# Replacements in an antibody Fv modelled against a BPSL0067 family protein

A lysine on a loop of the target, a BPSL0067 family protein from *Neptunomonas phycophila*, reached between the two chains of the starting antibody Fv. All structures and changes in binding described here came from computation, and none was measured.

Target sequence: MSDGHFVYTKVKSLEGKPKVFGGQCAGLVQWYTKVGKADTWREGIQVRGNASEIVSGTAVATFENGVYPNRSHGNHAALYISQDSQGIWVMDQWTSKPSISKRKMLFRGKNSDGSFVDPSNNGDALSVIIHE

Starting design: VH: EVQLQESGPSLVKPSQTLSLTCSVTGDSITNYEWSWIRKFPGNKLEYMGYIDQYGDTDYHPSLKSRISITRDTSKNQYYLQLNSVTTEDTATYYCASLTQGVWGAGTTVTVSS VL: DIVLTQSPATLSVTPGDSVSLSCRASQSVLIDLHWYQQKSHESPRLLIKYAKTLVSGIPSRFSGSGSGTDFTLSINSVETEDFGMYFCQQSNDVIDTFGGGTKLEIK

This is the structural model for those sequences.
């Protein structure tokens, strides 16, 4: 288990369970790991291409300038499951999702200005959550 | 350092309930996942189930109908209850935190008339 | 259930020999594969976690490799204290499973 990563090892057991901690995406990782409040989160290694360094259940999020954005959309947090050449499997929740469930976040690349295309639905935008 | 100690009976009659206690020292049981594992005669290990740091459980499918893992956070203990035992349940029972790599010493339970 | 098959069942060696123990999973467990040693009348001792990470306090003669379905525990220059049982364990599924073990014994 990589030092400084926040992990819920039983991540696969969460499929179909009721949402937690208010039902927002950050609430899942805050409930099931010791990741803490979102304003303490810092960007660790990018998930894509680093499967040998990231164990199943690791808390991951989208970041801008190394921090989790404080805005109402375009950000996401989830528990990592696995990845392949097409995308990243995560366990996540959000307000309108019926329950906790896994999904594959496809790799969708960047816009011409260097920002990620649709970061909350883009596997390229995910990095491991760490604390400084 | 985290230490685990199993306690309970060494002999249980068939059809009775096996009840074991794991006492944890050195950290709070609310900080980690905790498991019960048993080793049968012949050295086969079976993961029986776990209780996580939030109190959620899951169990080996072959045991689901008769197993319960619970905890008491005020005593820093967690428990195994296995109902309707048979001689096939004779084993050494371990409590463990597999994520930490720590195990109790094990307690041998014989199921016999 | 994910079945872990260990081979060989028994490995007889002289101290100083180098050995490799195999664990094969019935489906991919990614890197979620761990190695234990268990000596007679003792509880299991974790040696390697997540396929290749040596646990603090374990001698460097132990190493692990593999991913997916094929995993190896290697012992470089076996010492007399290394004889005993070795088990692999996967944690990729919610319910963990253990291999049947390899007995390392003196020749």
């Amino acid at each position: 288990m990589s030092d400084g990563h926040f992990v819920y090892t039983k991540v696969k057991s969460l499929e179909g369970k009721p949402k937690v901690f208010g039902g927002q995406c950050a609430g899942l990782v805050q409930w099931y790991t010791k990741v803490g409040k979102a304003d303490t989160w810092r960007e660790g290694i990018q998930v894509r291409g680093n499967a040998s360094e990231i164990v199943s259940g690791t808390a991951v999020a989208t970041f801008e300038n190394g921090v989790y954005p404080n805005r109402s959309h375009g950000n996401h947090a989830a528990l990592y499951i696995s990845q392949d050449s097409q995308g990243i499997w995560v366990m996540d929740q959000w307000t309108s999702k019926p329950s906790i469930s896994k999904r594959k976040m496809l790799f969708r690349g960047k816009n011409s200005d260097g920002s990620f295309v649709d970061p909350s639905n883009n596997g390229d935008a995910l990095s491991v959550i760490i604390h400084e | 350092e985290v230490q685990l100690q199993e306690s309970g009976p060494s002999l249980v009659k068939p059809s009775q309930t096996l009840s074991l206690t794991c006492s944890v020292t050195g950290d709070s049981i609310t900080n980690y996942e905790w498991s019960w594992i048993r080793k049968f005669p012949g050295n086969k290990l079976e993961y029986m189930g776990y209780i996580d740091q939030y109190g959620d459980t899951d169990y080996h499918p072959s045991l689901k109908s008769r197993i319960s893992i619970t905890r008491d956070t005020s005593k820093n203990q967690y428990y195994l209850q296995l109902n309707s035992v048979t001689t096939e349940d004779t084993a050494t029972y371990y409590c463990a935190s597999l994520t930490q790599g720590v195990w109790g010493a094990g307690t041998t339970v014989t199921v016999s008339s | 259930d994910i079945v872990l098959t260990q081979s060989p069942a028994t490995l007889s060696v002289t101290p100083g020999d180098s050995v490799s123990l195999s664990c094969r999973a019935s489906q991919s467990v990614l890197i979620d594969l761990h190695w234990y040693q268990q000596k007679s009348h003792e509880s299991p001792r974790l040696l390697i976690k997540y396929a290749k990470t040596l646990v603090s306090g374990i001698p460097s003669r132990f190493s692990g490799s593999g991913s997916g379905t094929d995993f190896t525990l290697s012992i470089n220059s076996v010492e007399t204290e290394d004889f005993g049982m070795y088990f692999c364990q996967q944690s990729n599924d919610v319910i963990d499973t253990f291999g049947g073990g390899t007995k390392l014994e003196i020749k």

Residues were numbered sequentially along each chain. That lysine, target Lys10, formed salt bridges with heavy-chain Glu33 and light-chain Asp96, hydrogen-bonded to heavy-chain Tyr47 and lay against heavy-chain Tyr50. Each variant was built from and compared with the incumbent, the best design up to that point.

## 1. Light-chain positions 31 and 92

Light-chain p.Ile31Leu/p.Asn92Ala was predicted to bind far worse than the starting design. Ile31 in CDR-L1 had grazed target Ala51, Ser52 and Val55, while Asn92 in CDR-L3 had hydrogen-bonded to target Lys12. The variant could not be placed reliably, and neither replacement could be blamed alone.

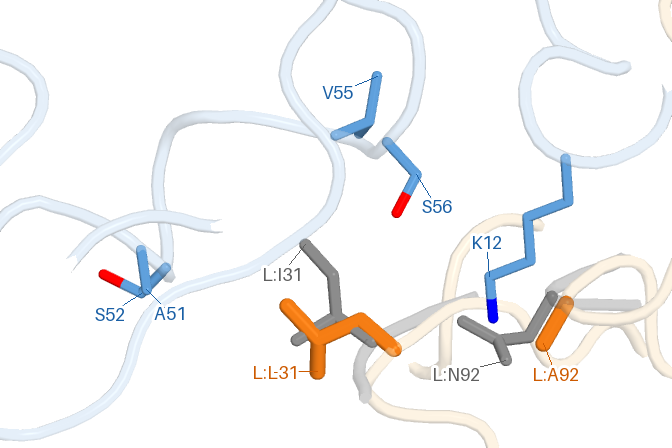
Light-chain p.Ile31Leu/p.Asn92Ala, with old side chains gray, new ones orange, and target residues including Lys12, Ser52 and Val55 blue. Throughout, dashed lines are the polar contacts of just the one model drawn; only those that persist from model to model count as bonds in the text.

## 2. Heavy-chain position 54

Heavy-chain p.Tyr54Asp, in CDR-H2, ranked lower. The tyrosine had rested against target Trp31 and Tyr32 and hydrogen-bonded to the Trp31 backbone. Aspartate hydrogen-bonded to both residues but gave up the packing and the backbone bond, which suggested that its polar contacts were a poor exchange on this aromatic patch.

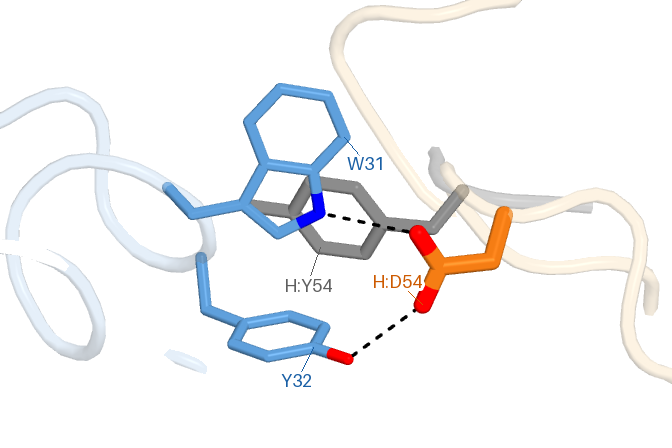
Heavy-chain p.Tyr54Asp by target Trp31 and Tyr32, with the old binder superposed on the new pose.

## 3. Heavy-chain position 52

Heavy-chain p.Asp52Asn left predicted binding about the same and was not adopted. Both side chains hydrogen-bonded to target Tyr8, so this CDR-H2 contact apparently needed no negative charge.

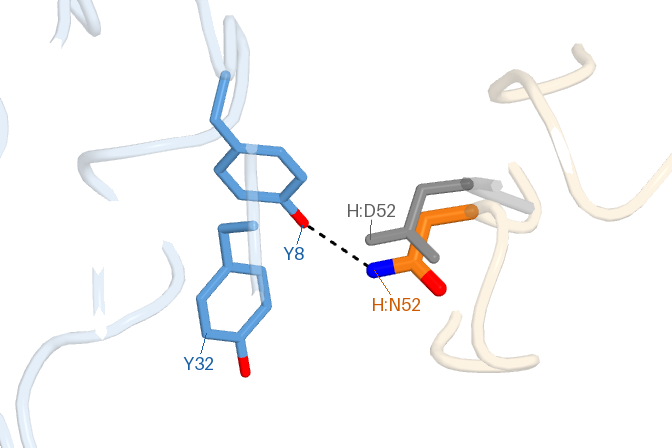
Heavy-chain p.Asp52Asn near target Tyr8 and Tyr32.

## 4. Light-chain position 94

Light-chain p.Val94Ser came out behind in the prediction. This CDR-L3 residue kept its backbone hydrogen bond to target Lys10 and added a bond to the backbone of target Ser13, but no longer packed against target Lys12. Valine's nonpolar bulk was probably worth more than the extra bond.

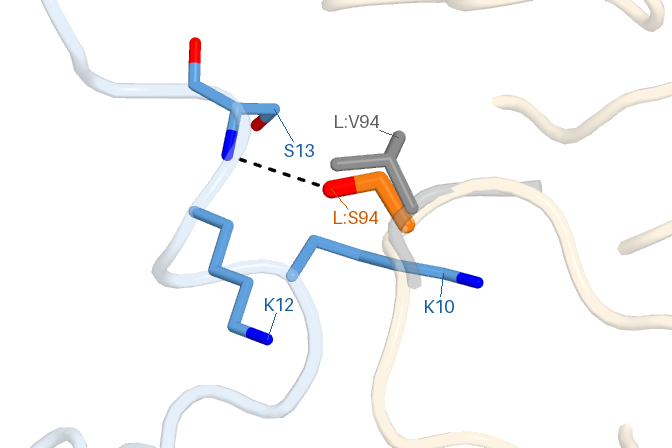
Light-chain p.Val94Ser beside target Lys10, Lys12 and Ser13.

## 5. Heavy-chain position 50

Heavy-chain p.Tyr50Asp was strongly disfavored by the calculation. Where the CDR-H2 ring had lain against target Lys10, aspartate formed a salt bridge, but light-chain Asp96 lost its own bridge to that lysine. The extra acid seemed to compete with an existing partner while sacrificing the packing.

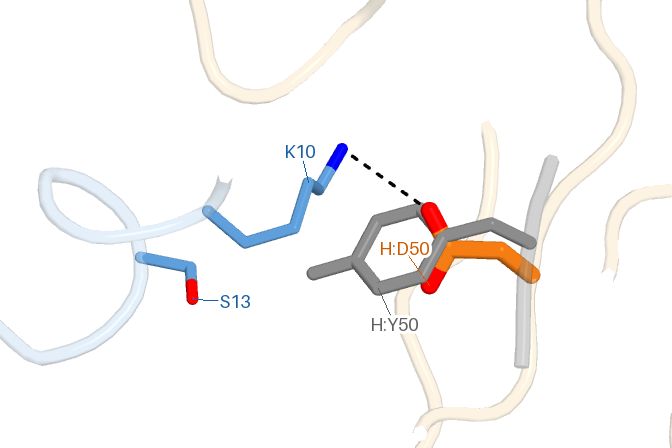
Heavy-chain p.Tyr50Asp near target Lys10 and Ser13.

## 6. Heavy-chain position 32

Heavy-chain p.Tyr32Asp was predicted to improve binding and became the incumbent. Neither side chain at this CDR-H1 position made lasting contact with the target. Light-chain Ile31 gained packing against target Val55, but it had also done so in the lower-ranked variant 2, so the contacts left the gain unexplained.

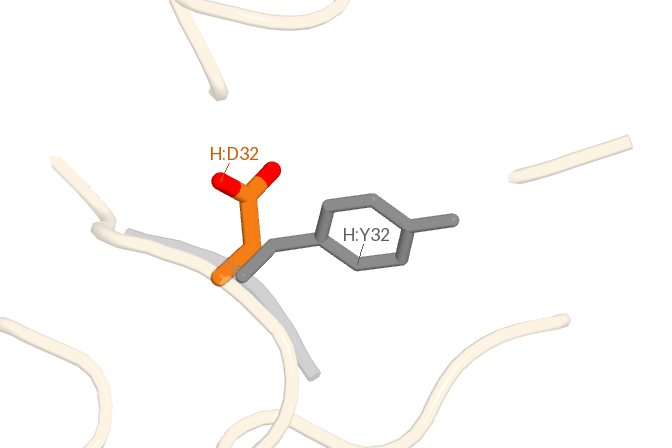
Heavy-chain p.Tyr32Asp, with no target residue close enough to draw.

## 7. Light-chain position 32

Light-chain p.Asp32Leu ranked far lower than the new incumbent. The CDR-L1 aspartate had hydrogen-bonded to target Ser56, which a leucine side chain cannot do. That loss was a plausible cause, although the variant gave no dependable binding geometry to inspect.

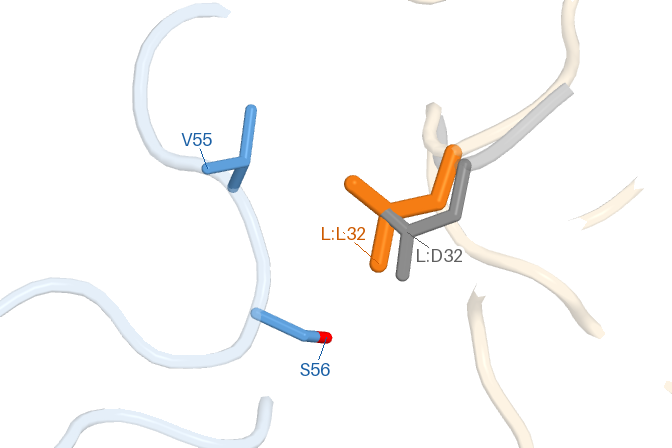
Light-chain p.Asp32Leu overlaid on the earlier design's pose, near target Val55 and Ser56.

## 8. Heavy-chain position 56

Heavy-chain p.Asp56Arg was predicted to impair binding greatly. The CDR-H2 aspartate had formed a salt bridge with target Lys17, whereas arginine put a positive charge beside that lysine. Trading attraction for repulsion probably outweighed a new hydrogen bond to target Tyr8.

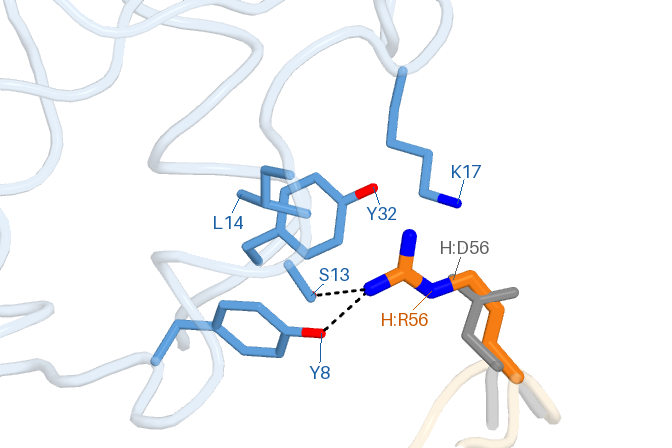
Heavy-chain p.Asp56Arg among target residues including Tyr8 and Lys17.

## 9. Light-chain positions 32 and 92

With light-chain p.Asp32Phe/p.Asn92Arg, the design came out far behind in the prediction. Bulky side chains took the place of compact ones that had hydrogen-bonded to target Ser56 and Lys12, respectively. No trustworthy complex emerged, and the two effects could not be separated.

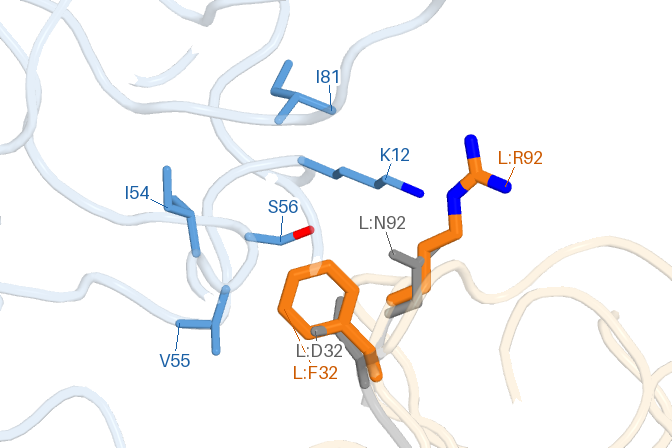
Light-chain p.Asp32Phe/p.Asn92Arg overlaid on the earlier design's pose, near target Lys12, Val55 and Ser56.

## 10. Heavy-chain position 54

Heavy-chain p.Tyr54Asp, now made alongside heavy-chain Asp32, was again predicted to bind worse. Aspartate hydrogen-bonded to target Trp31 and Tyr32 but lost the bond to the former's backbone and the packing against the latter, supporting the reading of variant 2.

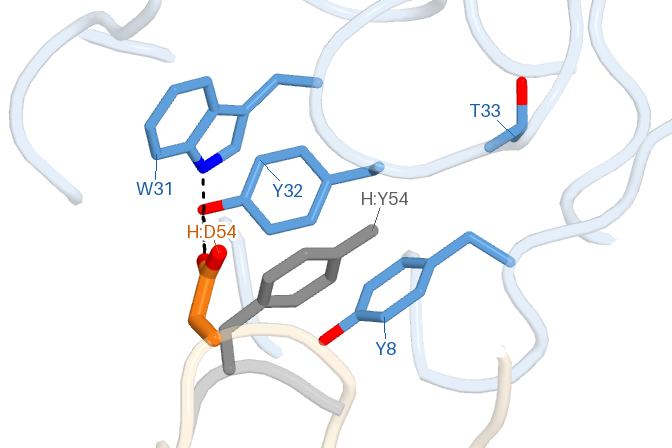
Heavy-chain p.Tyr54Asp near target Tyr8, Trp31, Tyr32 and Thr33.

## 11. Heavy-chain position 54 and light-chain position 50

Heavy-chain p.Tyr54Gln/light-chain p.Tyr50Glu was favored by the calculation, and both replacements were carried forward. Glutamine, neutral and longer than aspartate, kept the hydrogen bond to the target Trp31 backbone and lay against target Trp31 and Tyr32. The glutamate in CDR-L2 preserved packing against target Val55. Elsewhere, heavy-chain Asn31 gained contact with target Lys34, and heavy-chain Glu33 with target Tyr8 and the Thr9 backbone. Neither replacement could be credited alone.

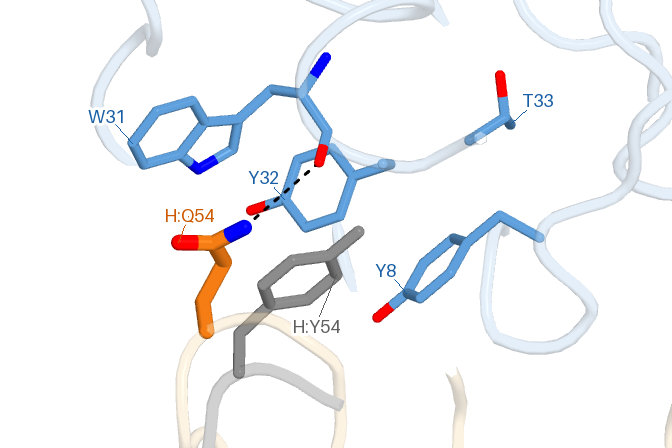
Heavy-chain p.Tyr54Gln near target Tyr8, Trp31, Tyr32 and Thr33.

## 12. Heavy-chain position 33

Heavy-chain p.Glu33Ala ranked lower. In the incumbent, this CDR-H1 glutamate had packed against target Tyr8 and Thr9 and hydrogen-bonded to the threonine's side chain and backbone. Alanine only brushed target Tyr8 and Lys10. Neighboring contacts rearranged, apparently without making up for the lost reach and polarity.

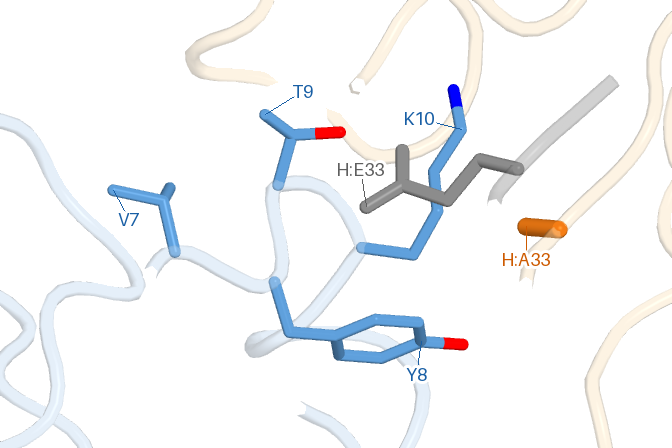
Heavy-chain p.Glu33Ala beside target Tyr8, Thr9 and Lys10.

## 13. Light-chain position 31

Light-chain p.Ile31Ser was predicted to bind far worse. Isoleucine by now lay along the target loop from Ser52 to Val55, whereas serine offered only a hydrogen bond to that loop's Ser52 backbone. Heavy-chain Gln54 also lost its bond to target Trp31. The loop appeared to need a larger, nonpolar partner.

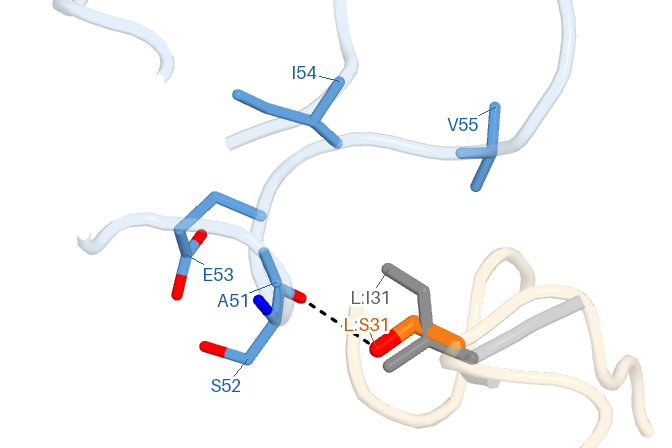
Light-chain p.Ile31Ser along target residues Ala51 to Val55.

## 14. Heavy-chain position 54

Heavy-chain p.Gln54His came out ahead in the prediction and became the incumbent. Histidine retained the hydrogen bond to the target Trp31 backbone and the packing against target Trp31 and Tyr32, while heavy-chain Glu33 lost some contact with target Tyr8 and Thr9. A compact polar ring may have fitted the aromatic patch better, but the contacts alone did not explain the gain.

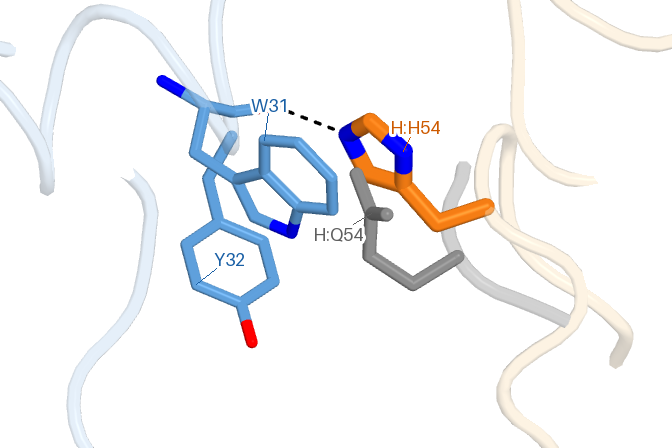
Heavy-chain p.Gln54His against target Trp31 and Tyr32.

## 15. Heavy-chain positions 31 and 52

Heavy-chain p.Asn31Thr/p.Asp52Tyr was disfavored by the calculation. The threonine in CDR-H1 still touched target Lys34, and the tyrosine in CDR-H2 still touched target Tyr8, but both positions lost their hydrogen bonds. Heavy-chain Glu33 also stopped packing against target Lys10. Either replacement could have been responsible.

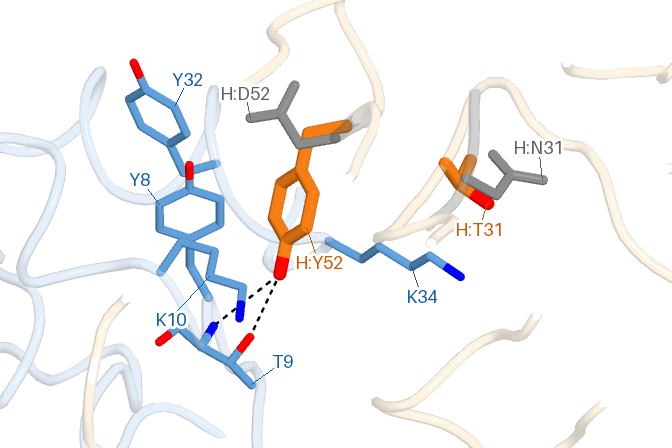
Heavy-chain p.Asn31Thr/p.Asp52Tyr near target Tyr8, Lys10 and Lys34.

## 16. Heavy-chain position 54 and light-chain position 50

Heavy-chain p.His54Ile/light-chain p.Glu50Tyr ranked far lower. Both positions kept their packing, but isoleucine could not hydrogen-bond to the target Trp31 backbone, and tyrosine lacked the glutamate's bond to target Ser2. Light-chain Ile31 and Asp32 also lost some contact with target Glu53, Ile54 and Ser56. Packing alone seemed insufficient, though each replacement's share remained unknown.

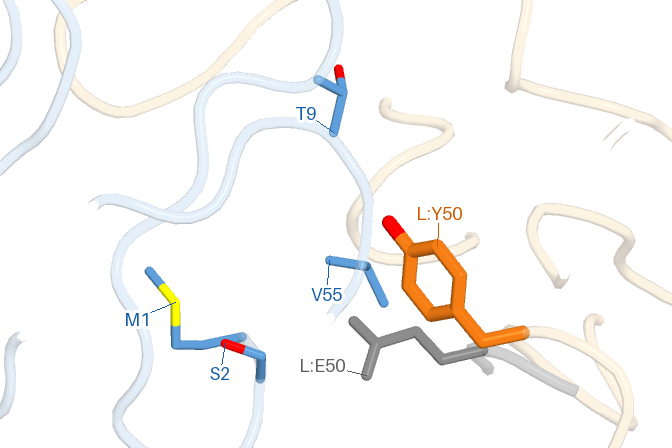
Light-chain p.Glu50Tyr near target Met1, Ser2, Thr9 and Val55.

## 17. Heavy-chain position 54

Heavy-chain p.His54Tyr, a return to the starting residue, was predicted to impair binding. Tyrosine made the same kinds of contact with target Trp31 and Tyr32. However, heavy-chain Asp52 lost packing against target Tyr8 and light-chain Lys49 lost its salt bridge with target Asp3, while heavy-chain Asp56 gained one with target Lys17. The larger ring may have shifted the fit across the interface.

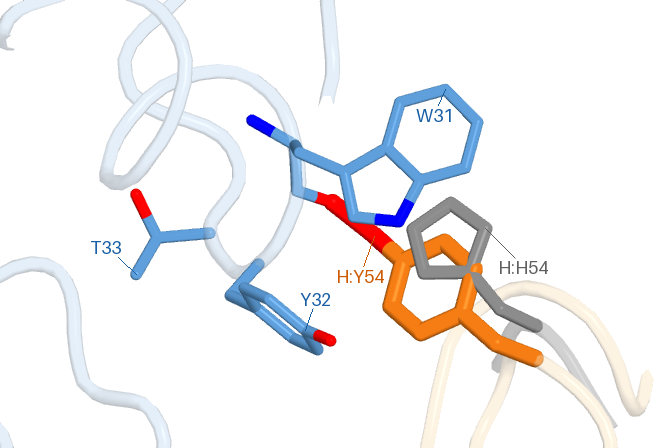
Heavy-chain p.His54Tyr beside target Trp31, Tyr32 and Thr33.

## The final design and the target's preferences

Variant 14 was the best overall and was predicted to bind far better than the start, with a confidently modelled interface. It carried heavy-chain p.Tyr32Asp/p.Tyr54His and light-chain p.Tyr50Glu.

Final design: VH: EVQLQESGPSLVKPSQTLSLTCSVTGDSITNDEWSWIRKFPGNKLEYMGYIDQHGDTDYHPSLKSRISITRDTSKNQYYLQLNSVTTEDTATYYCASLTQGVWGAGTTVTVSS VL: DIVLTQSPATLSVTPGDSVSLSCRASQSVLIDLHWYQQKSHESPRLLIKEAKTLVSGIPSRFSGSGSGTDFTLSINSVETEDFGMYFCQQSNDVIDTFGGGTKLEIK

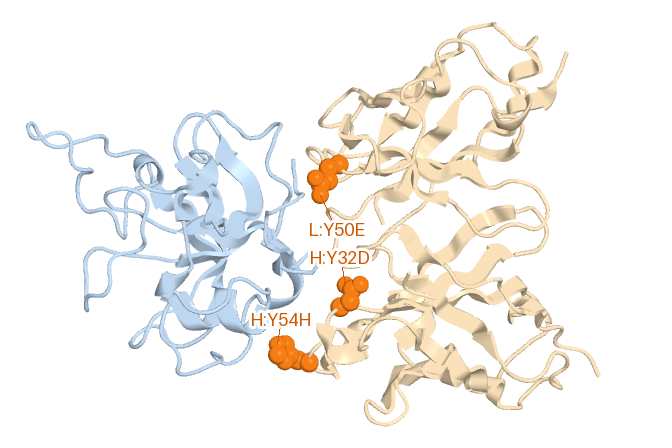
The whole final complex, with the target pale blue, the binder pale orange and side chains that differ from the start as orange spheres.

The predictions favored surrounding target Lys10 with both acids (heavy-chain Glu33, light-chain Asp96) and rings (heavy-chain Tyr47 and Tyr50). Against target Trp31 and Tyr32, they favored a side chain at heavy-chain position 54 that could both pack and hydrogen-bond to the backbone, with histidine ahead of glutamine and tyrosine. Branched nonpolar residues were preferred to serine at light-chain position 31, along the target's Ser52 to Val55 loop, and at light-chain position 94, by target Lys12.

Aspartate was favored at light-chain position 32, facing target Ser56, at heavy-chain position 56, near target Lys17, and, for unclear reasons, at heavy-chain position 32. Heavy-chain position 52 accepted aspartate or asparagine. Light-chain Glu50 and Asn92 supplied hydrogen bonds but were never tested alone. The calculation disfavored positive charge near target Lys17, a further acid at target Lys10 in place of a ring, shortening heavy-chain Glu33 to alanine, and giving up packing for a short polar side chain.